Engineer: The target is a ubiquitin-like domain-containing protein from Rummeliibacillus, and the site is a patch made mostly of loops and helices. The binder is an antibody Fv.

Target sequence: MNHKRVTIDFMQSGGGNYDIAISQKMTVKQLLQSLAASLHTSIDLNSVIKLPLKQKTMMPEDRFMDYSISNGELLVVYSEQDKKGES

Starting design: VH: EVQLVESGGGLVQPGGSLRLSCAASGYTFRHYSMHWVRQAPGKGLEWVGMIYPSWGNTRFNPNFKDRFTISADTSKNTAYLQMNSLRAEDTAVYYCATIIGNVDALDYWGQGTLVTVSS VL: DIQMTQSPSSLSASVGDRVTITCKSSQSIDDDDDDDDPIAWYQQKPGKAPKLLIYWASSLQSGVPSRFSGSGSGTDFTLTISSLQPEDFATYYCQQKTAGLITFGQGTKVEIK

In silico complex, binder last:
């Protein structure tokens, strides 16, 4: 099974962070859909994921397998609302 | 019903410029990528590039990124392909297409608009 | 850059024949064996836009007849038409998507006697 253990960070939107396992075949949007379901919360599915350790940004349709994700990777969720708040 | 309608094709001289439009309806335009794909007469499909309308990010086939730009106007549900320094080999039908489902593939296509670059 | 090479470039077959088209990528598309690689297959008839048939290498798009199927992993992918019908006269394209970049195969023209 080609999974990686990562930390998902919602601190920009005032949420917490979570240590999870992700499939590398998932898209950003698919991961966020899965998280919304398992956390029983609303998540902006058009959000992007910033990879600070790699200095890259994943768009909603990007797959994790294309970004060389390592175990221990930090995934920072960044929504359009977060973008507007940075005026 | 998802619909994509290209427009703006026509005859243009070498070295000229042309802007194509892709008007989208029947889905939330700003939330899904929009792609441009071209097909020269009698030839195969060639991906030109794409835009994420809400974020403004673009990606291009390296063959086009110096001469072509892609933009979107989310208030008009329209994507654009700006083509500059046109050459005869740019003669093609230009399609817009999108990825809406969790299918990771171009599941909706427009009808295409013909661009002819000729003196 | 990932390149996609289709074979054959054209073929002729009779109604009812089993037709197989292959697509080979210049690099491996994923790192496991399952049939959900980001490979798509399209059908295009003259004067029309392409139509999505297969996504994720093996998943059938809604509204596409079940005689169409896809398989493969790594570098080798196939589209199969189990019993060719007259309306299947068309050109078929494979497509990969890696890191948000799309590459099409050069196409396979299927001619029906």
């Amino acid at each position: 099974m080609n999974h990686k253990r990562v930390t998902i960070d919602f601190m920009q939107s005032g949420g917490g962070n979570y240590d999870i396992a992700i499939s590398q075949k998932m898209t950003v949007k698919q991961l966020l859909q899965s998280l919304a379901a398992s956390l029983h919360t609303s998540i902006d599915l058009n959000s992007v994921i910033k990879l600070p350790l790699k200095q890259k940004t994943m768009m909603p349709e990007d797959r994790f397998m294309d970004y060389s994700i390592s175990n221990g990777e930090l995934l920072v969720v960044y929504s359009e609302q977060d973008k507007k708040g940075e005026s | 019903e998802v619909q994509l309608v290209e427009s703006g094709g026509g005859l243009v001289q070498p070295g000229g410029s042309l802007r194509l439009s892709c008007a989208a309806s029947g889905y939330t335009f700003r939330h899904y990528s929009m792609h441009w794909v071209r097909q020269a007469p009698g030839k195969g499909l060639e991906w030109v590039g794409m835009i994420y309308p809400s974020w403004g990010n673009t990606r291009f086939n390296p063959n086009f990124k110096d001469r072509f730009t892609i933009s979107a106007d989310t208030s008009k549900n329209t994507a654009y392909l700006q083509m500059n320094s046109l050459r005869a080999e740019d003669t093609a039908v230009y399609y817009c297409a999108t990825i809406i489902g969790n299918v990771d593939a171009l599941d909706y296509w427009g009808q295409g608009t013909l661009v002819t670059v000729s003196s | 850059d990932i390149q996609m090479t289709q074979s054959p470039s054209s073929l002729s077959a009779s109604v009812g024949d089993r037709v197989t088209i292959t697509c080979k990528s210049s690099q491996s598309i994923d790192d496991d064996d399952d049939d959900d690689d980001p490979i798509a297959w399209y059908q295009q008839k003259p004067g029309k836009a392409p139509k999505l048939l297969i996504y994720w290498a093996s998943s059938l798009q809604s509204g596409v007849p079940s005689r169409f199927s896809g398989s493969g992993s790594g570098t080798d992918f196939t589209l199969t038409i189990s019993s060719l019908q007259p309306e299947d006269f068309a050109t078929y394209y494979c497509q990969q998507k890696t890191a948000g970049l799309i590459t099409f195969g050069q196409g396979t023209k299927v001619e029906i006697k």

How do they meet?

Analyst: The structures and binding effects are all computed, so treat them as plausible estimates rather than measurements. Numbering is sequential along each chain; binder residues carry VH or VL, and the rest are the target's. VH covers Met59 and reaches acidic Glu61, Asp62 and Glu80, while an aspartate-rich VL loop faces Lys25.

Engineer: The first step is VH Tyr52Arg with VL Pro38Thr. The tyrosine lies against Met59 and Glu61, the proline against Arg63. What happens?

Analyst: Predicted affinity decreases sharply, and no reliable binding pose emerges. Arginine may be a poor substitute for a flat ring despite the nearby acid, but either change could be responsible. The starting design remains the parent sequence.

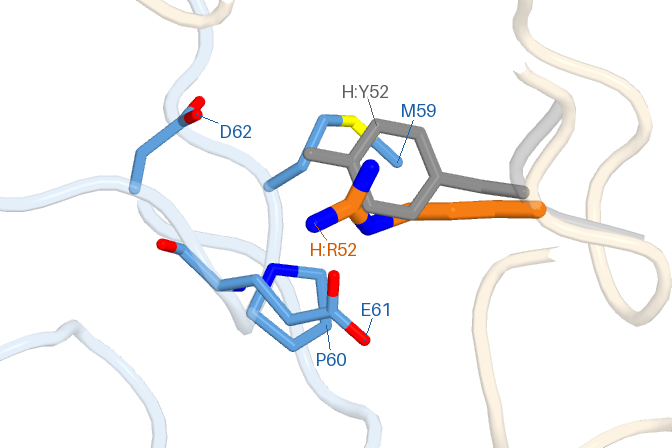
VH Tyr52Arg is overlaid on the parent's pose, with the old side chain gray, the new one orange, and target Met59, Pro60, Glu61 and Asp62 blue. Here and below, any dashes link polar atoms that lie close in one sampled model; the description keeps to bonds found in a majority of the models.

Engineer: Next come VH Ser54Gly, VH Ile99Arg and VL Ile29Leu. The serine hydrogen-bonds to Asn46, and the isoleucines graze Glu61 and Met65, respectively.

Analyst: These are expected to hurt badly, leaving the pose uncertain. A long, charged arginine may be hard to accommodate there, though no contacts are available to support that.

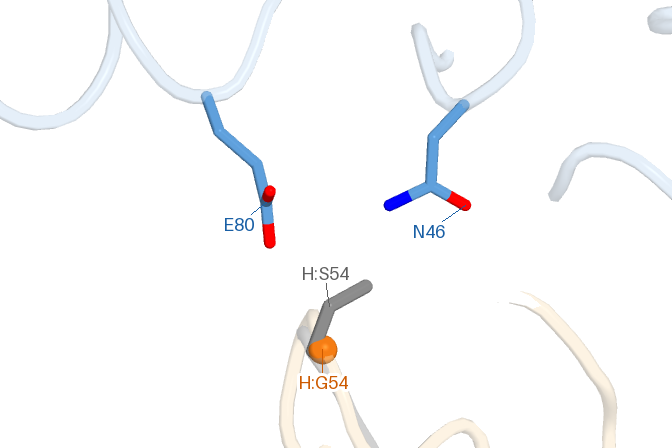
VH Ser54Gly is shown with target Asn46 and Glu80.

Engineer: What about VH His31Tyr, VH Tyr52Asn and VH Trp55Tyr? The histidine touches Asn46, and the tyrosine Met59 and Glu61. The tryptophan hydrogen-bonds to Asn46's backbone amid Val48, Met59, Tyr78, Ser79, Glu80 and Lys83.

Analyst: Predicted affinity falls steeply, and the antibody cannot be placed reliably. Shrinking two aromatic side chains together probably removes much of the cover over Met59.

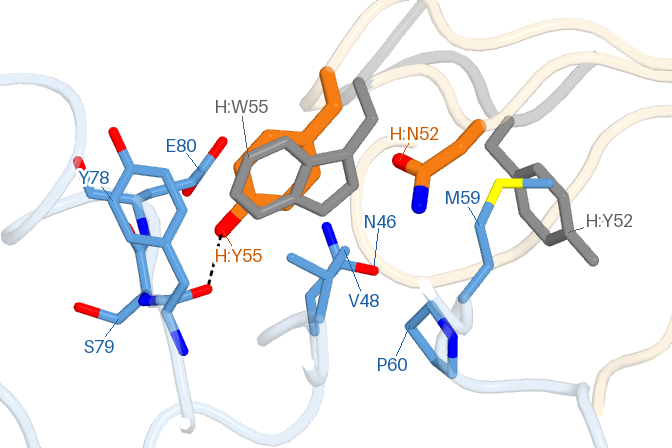
VH Trp55Tyr and VH Tyr52Asn appear among target Asn46, Val48, Met59 and Tyr78.

Engineer: Suppose VH Tyr52Arg joins VL Asp30Ser and VL Pro38Asp. That replaces the ring on Met59 and Glu61, an aspartate pairing with Lys25 and touching Met65, and the proline on Arg63.

Analyst: Again there is a large decrease in predicted affinity, with no dependable pose. The tyrosine replacement is a recurring suspect, although removing an acid beside Lys25 could contribute.

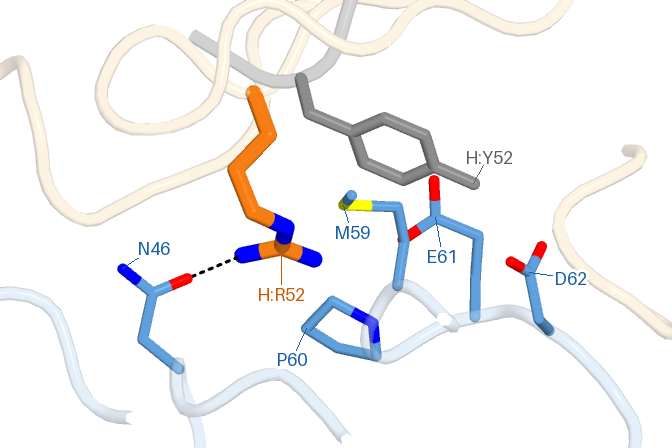
VH Tyr52Arg is shown near target Asn46, Met59, Glu61 and Asp62.

Engineer: How do VH Arg30Gln, VH Ser33Thr and VL Gly100Ser fare? The arginine forms a salt bridge with Glu80, the serine hydrogen-bonds to Glu61 through side chain and backbone, and the glycine brushes Asp62.

Analyst: They are expected to hurt greatly, and the binding geometry is unresolved. Glutamine lacks the charge for a salt bridge, and threonine's extra methyl may crowd Glu61.

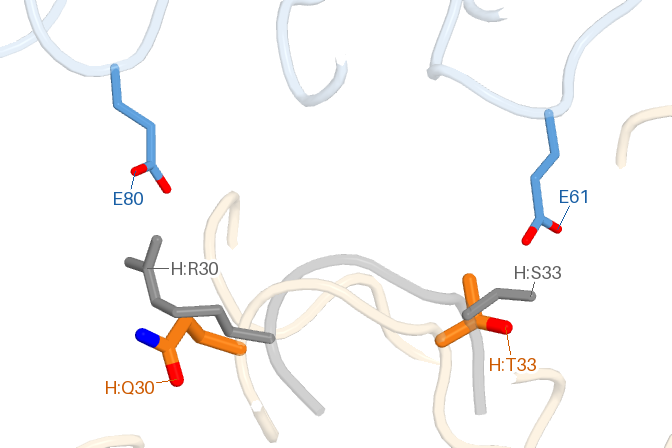
VH Ser33Thr and VH Arg30Gln appear with target Glu61 and Glu80.

Engineer: Now take VH Trp55Tyr with VL Thr98Asp. The tryptophan spans the patch around Val48 and Tyr78, while the threonine just reaches Asp66.

Analyst: Predicted affinity drops heavily, without a trustworthy pose. Tyrosine probably cannot reproduce the indole's breadth and hydrogen-bond geometry, and the added acid may repel Asp66.

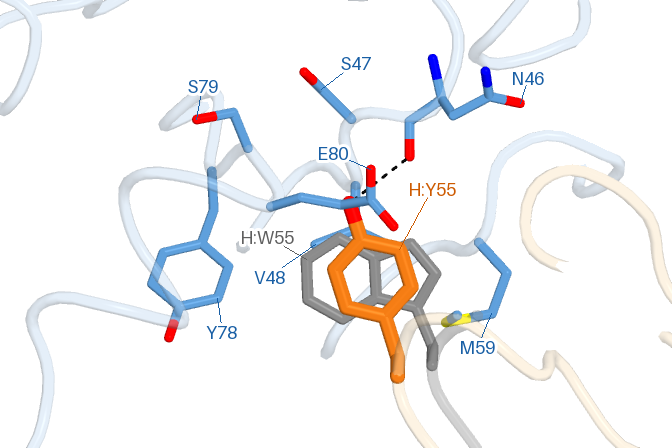
VH Trp55Tyr is shown among target Asn46, Val48, Met59, Tyr78 and Glu80.

Engineer: And VH Ser33Lys with VL Asp30Gln? The serine bonds to Glu61, and the aspartate contacts Lys25 and Met65.

Analyst: This pair is expected to hurt severely, and no clear pose results. Lysine complements Glu61 in charge but may not fit where serine does, while glutamine cannot keep the Lys25 salt bridge.

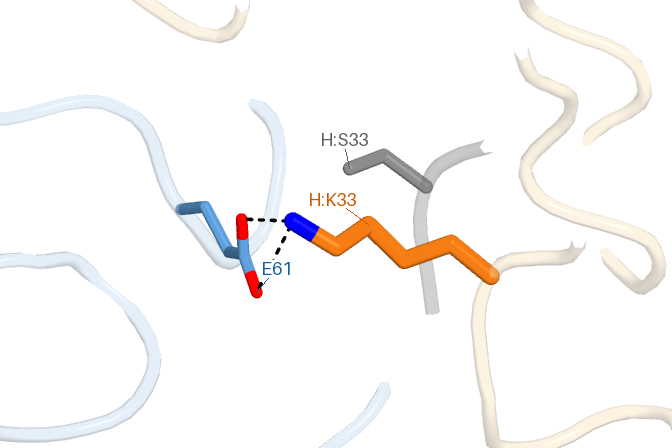
VH Ser33Lys appears beside target Glu61.

Engineer: This step combines VH Arg30Gln, VH Ser33Thr and VH Tyr52Arg, at the Glu80 salt bridge, the Glu61 hydrogen bonds and the ring over Met59.

Analyst: Predicted affinity decreases greatly, with the placement again in doubt. VL is untouched, so these VH changes suffice for the loss, plausibly by disturbing neighbouring anchors together.

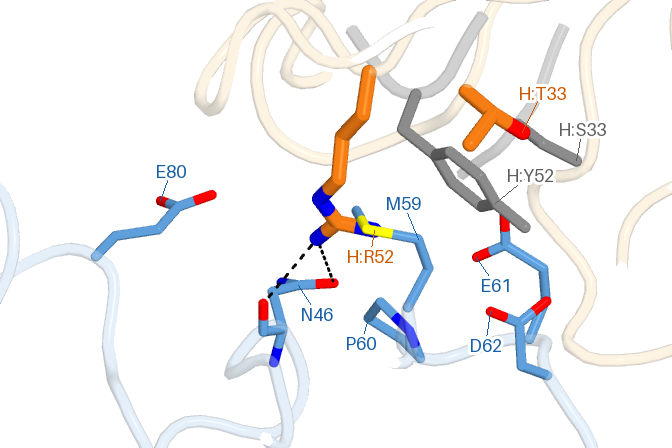
VH Tyr52Arg and VH Ser33Thr are shown with target Asn46, Met59, Glu61 and Glu80.

Engineer: Consider VH Asn57Val, VH Asn102Asp and VH Asp104Leu. The first asparagine rests on Met59, the second touches Gln30 and hydrogen-bonds to Gln33, and the aspartate skims Glu61 and Arg63.

Analyst: Predicted affinity increases, and all three enter the parent sequence. Valine keeps the Met59 contact, leucine settles against Arg63, and VL Thr98 meets Asp66. The new aspartate only grazes Gln30, and VH Ser33 loses its backbone bond. The gain may come from nonpolar packing and from removing an acid near Glu61, but no change is isolated.

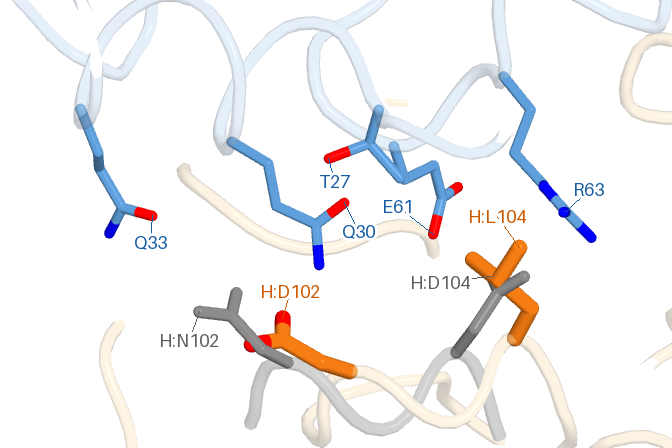
VH Asp104Leu and VH Asn102Asp appear with target Thr27, Gln30, Gln33, Glu61 and Arg63.

Engineer: From that parent, what do VH Trp55Phe, VH Leu104Asp and VL Thr98Asp do? The tryptophan holds Asn46's backbone and the patch around Met59, the leucine touches Arg63, and the threonine Asp66.

Analyst: They are expected to hurt. Phenylalanine retains most of the packing but loses Met59 and the hydrogen bond, although neighbours pick up contacts with Met59 and Asn46. Both new aspartates lie near Asp66, so repulsion is another likely cost.

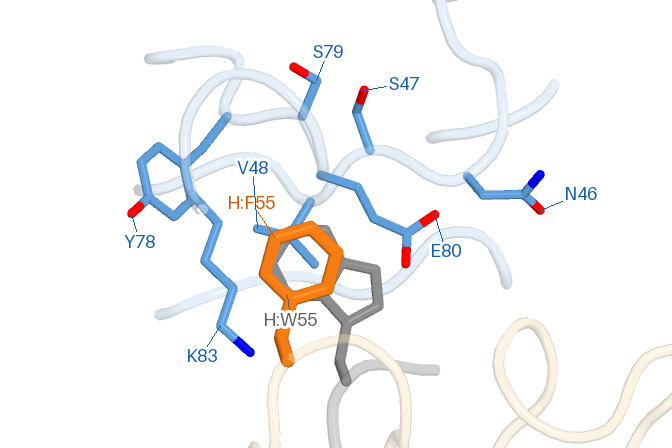
VH Trp55Phe is shown among target Asn46, Val48, Tyr78, Glu80 and Lys83.

Engineer: Next are VH Arg59Ser, VL Asp32Phe and VL Gly100His. The arginine pairs with Asp62 and hydrogen-bonds to Tyr67; the aspartate and glycine lightly touch Lys25 and Asp62, respectively.

Analyst: Predicted affinity is about level, so the parent sequence stays. Serine gives up the arginine's contacts, while phenylalanine lies against Met1, Asn2, Lys25 and Met65. That packing, with new contacts elsewhere to Glu61 and Lys29, may offset the loss.

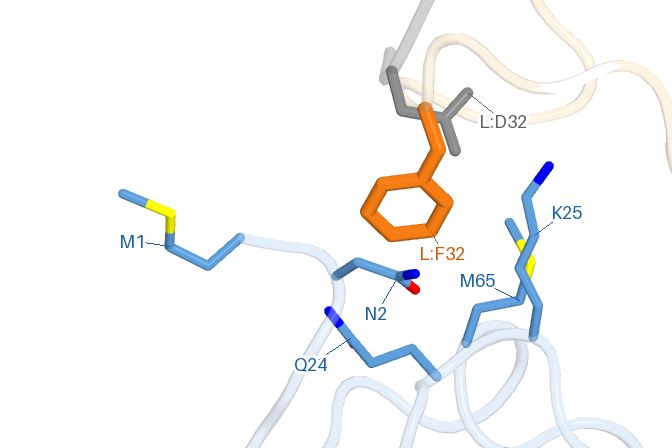
VL Asp32Phe appears with target Met1, Asn2, Gln24, Lys25 and Met65.

Engineer: What of VH Ser33Ala and VL Pro38Ile? The serine hydrogen-bonds to Glu61, and the proline now has only a glancing contact with Arg63.

Analyst: Predicted affinity decreases. Isoleucine meets Arg63 and VL Lys97 pairs with Glu61, but the serine's bond disappears, VH Leu104 leaves Arg63 and VL Thr98 leaves Asp66. The hydroxyl may matter, or isoleucine may displace the leucine.

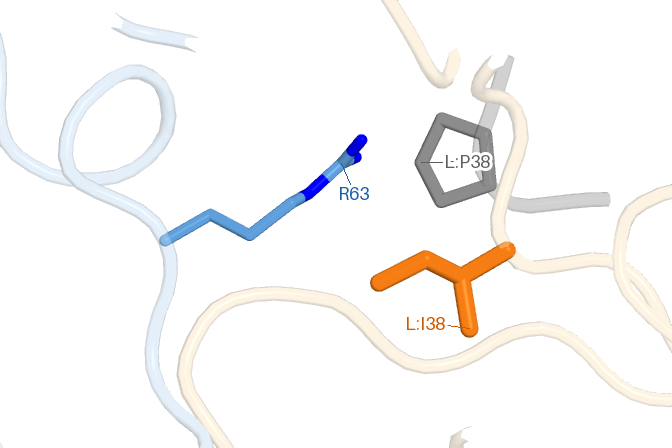
VL Pro38Ile is shown beside target Arg63.

Engineer: Then there are VL Asp32Glu and VL Ala99Phe. The aspartate brushes Lys25, and the alanine's backbone hydrogen-bonds to Asp66.

Analyst: These are expected to make little difference, and neither is kept. Glutamate grazes Met1 and Asn2. Phenylalanine keeps the backbone bond and rests on Asp66 as VL Thr98 loses that contact, which looks like an even trade.

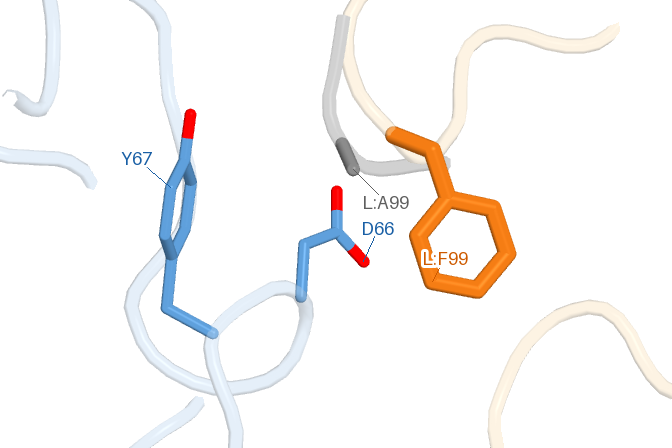
VL Ala99Phe appears with target Asp66 and Tyr67.

Engineer: How about VH Tyr32Asp, VH Leu104Glu and VL Ala99Asn? The tyrosine skims Lys29, the leucine lies on Arg63, and the alanine's backbone bonds to Asp66.

Analyst: The combination is expected to hurt. Glutamate forms a salt bridge with Arg63, asparagine preserves the backbone bond, and Glu61 gains bonds elsewhere. However, VH Asp32 sits close to Glu61, and that repulsion may outweigh the gains.

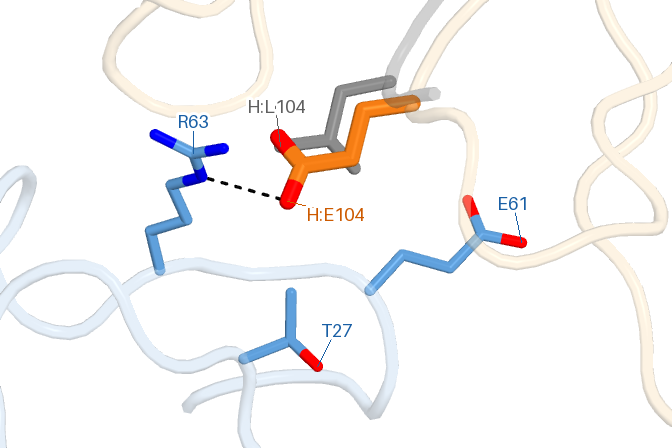
VH Leu104Glu is shown with target Thr27, Glu61 and Arg63.

Engineer: This step has VH His31Asn, VH Ser54Gly and VL Leu101Ser. The histidine touches Asn46, the serine hydrogen-bonds to it, and the leucine makes no lasting target contact.

Analyst: It is expected to help, and it becomes the parent sequence. Asparagine still touches Asn46, glycine brushes Glu80 and Lys83, and the new serine stays off the target. VH Tyr52 and VH Ile99 gain contacts with Glu61, and VL Ala99 with Asp62. Smaller residues may let the loops settle better, though their own contacts don't explain the gain.

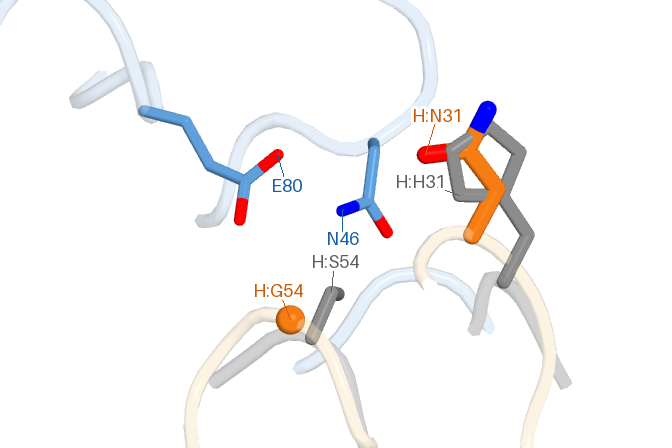
VH Ser54Gly and VH His31Asn appear with target Asn46 and Glu80.

Engineer: What follows from VL Lys97Arg and VL Ile102Val? The lysine only just reaches Glu61, and the isoleucine has no consistent target partner.

Analyst: Predicted affinity increases, and both join the parent sequence. Arginine forms a salt bridge with Glu61, while valine remains out of contact. VH Tyr52 loses its Glu61 hydrogen bond and VL Ala99 some packing. Arginine's longer reach is the likelier explanation, though valine could act indirectly.

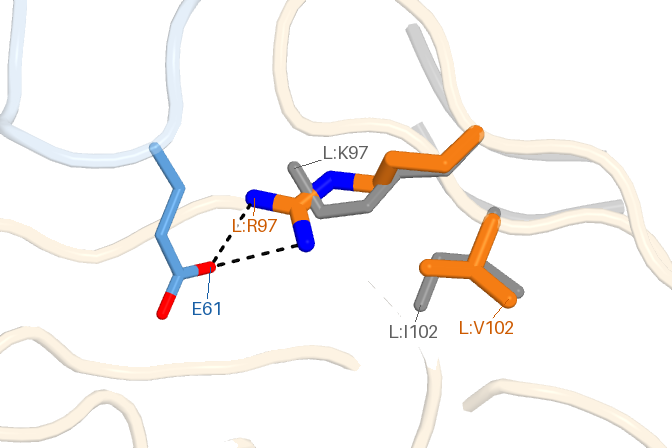
VL Lys97Arg and VL Ile102Val are shown with target Glu61.

Engineer: Now take VH Ser33Ala with VL Arg97Ile. Both old residues engage Glu61, by hydrogen bond and salt bridge respectively.

Analyst: Predicted affinity decreases sharply. Alanine scarcely reaches Glu61, isoleucine makes no stable contact, and VL Trp56 comes off Arg63. Glu61 loses two polar partners, which may be why this costs more than the earlier alanine step, where VL Lys97 could compensate.

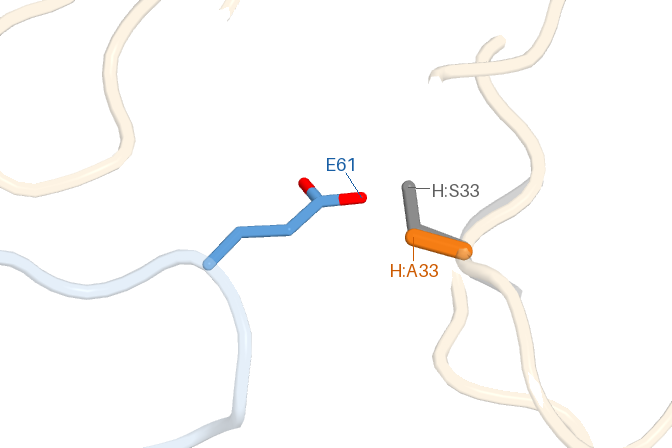
VH Ser33Ala appears beside target Glu61.

Engineer: And VL Asp32Glu, VL Asp34Phe and VL Pro38Ala? In this parent both aspartates pair with Lys25, the first also hydrogen-bonds to Asn2, and the proline rests on Arg63.

Analyst: They are expected to hurt. Phenylalanine finds Met65, but glutamate disengages, alanine hardly meets Arg63, and VL Asp30 also loses its Lys25 salt bridge. The new packing apparently cannot replace the acidic cluster.

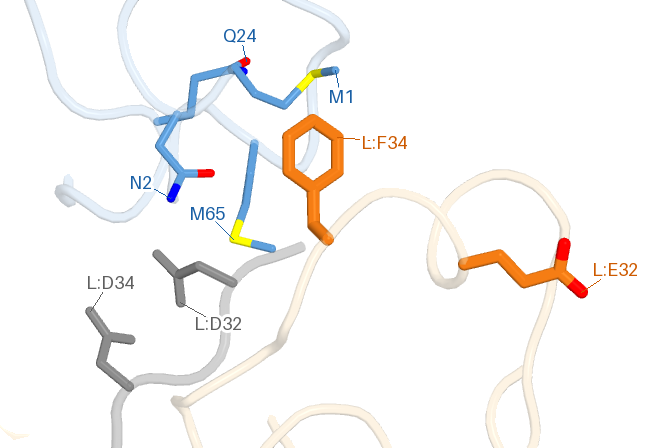
VL Asp34Phe and VL Asp32Glu are shown near target Met1, Asn2, Gln24 and Met65, with the old binder overlaid on the new pose.

Engineer: Which design comes out best overall?

Analyst: It carries VH His31Asn, Ser54Gly, Asn57Val, Asn102Asp and Asp104Leu, together with VL Lys97Arg, Leu101Ser and Ile102Val. Its predicted affinity is far above the starting design's, and its interface is modelled with confidence.

Final design: VH: EVQLVESGGGLVQPGGSLRLSCAASGYTFRNYSMHWVRQAPGKGLEWVGMIYPGWGVTRFNPNFKDRFTISADTSKNTAYLQMNSLRAEDTAVYYCATIIGDVLALDYWGQGTLVTVSS VL: DIQMTQSPSSLSASVGDRVTITCKSSQSIDDDDDDDDPIAWYQQKPGKAPKLLIYWASSLQSGVPSRFSGSGSGTDFTLTISSLQPEDFATYYCQQRTAGSVTFGQGTKVEIK

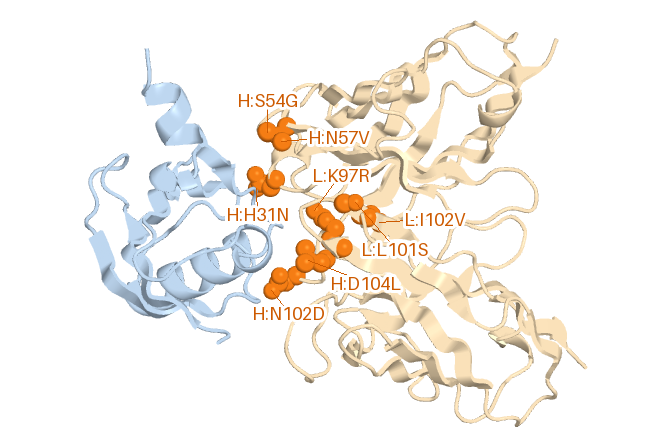
The whole final complex shows the target in pale blue, the binder in pale orange, and side chains that differ from the start as orange spheres.

Engineer: So what does this target want from a binder?

Analyst: The predictions favor aromatic cover around Met59, from VH Tyr52 and from VH Trp55, which also bonds to Asn46's backbone. Glu61 appears best served by the small hydroxyl of VH Ser33 and the positive charge of VL Arg97, while VH Arg30 and VH Arg59 pair with Glu80 and Asp62. The two basic target residues get different treatment: Arg63 takes packing from VH Leu104, VL Pro38 and VL Trp56, whereas Lys25 draws aspartates at VL positions 30, 32, 34 and 36. VL position 99 seems tolerant, since it bonds through its backbone.

The predictions argue against shrinking the two VH aromatics, replacing VH Ser33, adding acids near Glu61 or Asp66, and breaking up the cluster around Lys25. An opposite charge nearby does not seem to be enough unless the side chain also fits. Because every step combines changes, each of these single-position preferences remains an inference.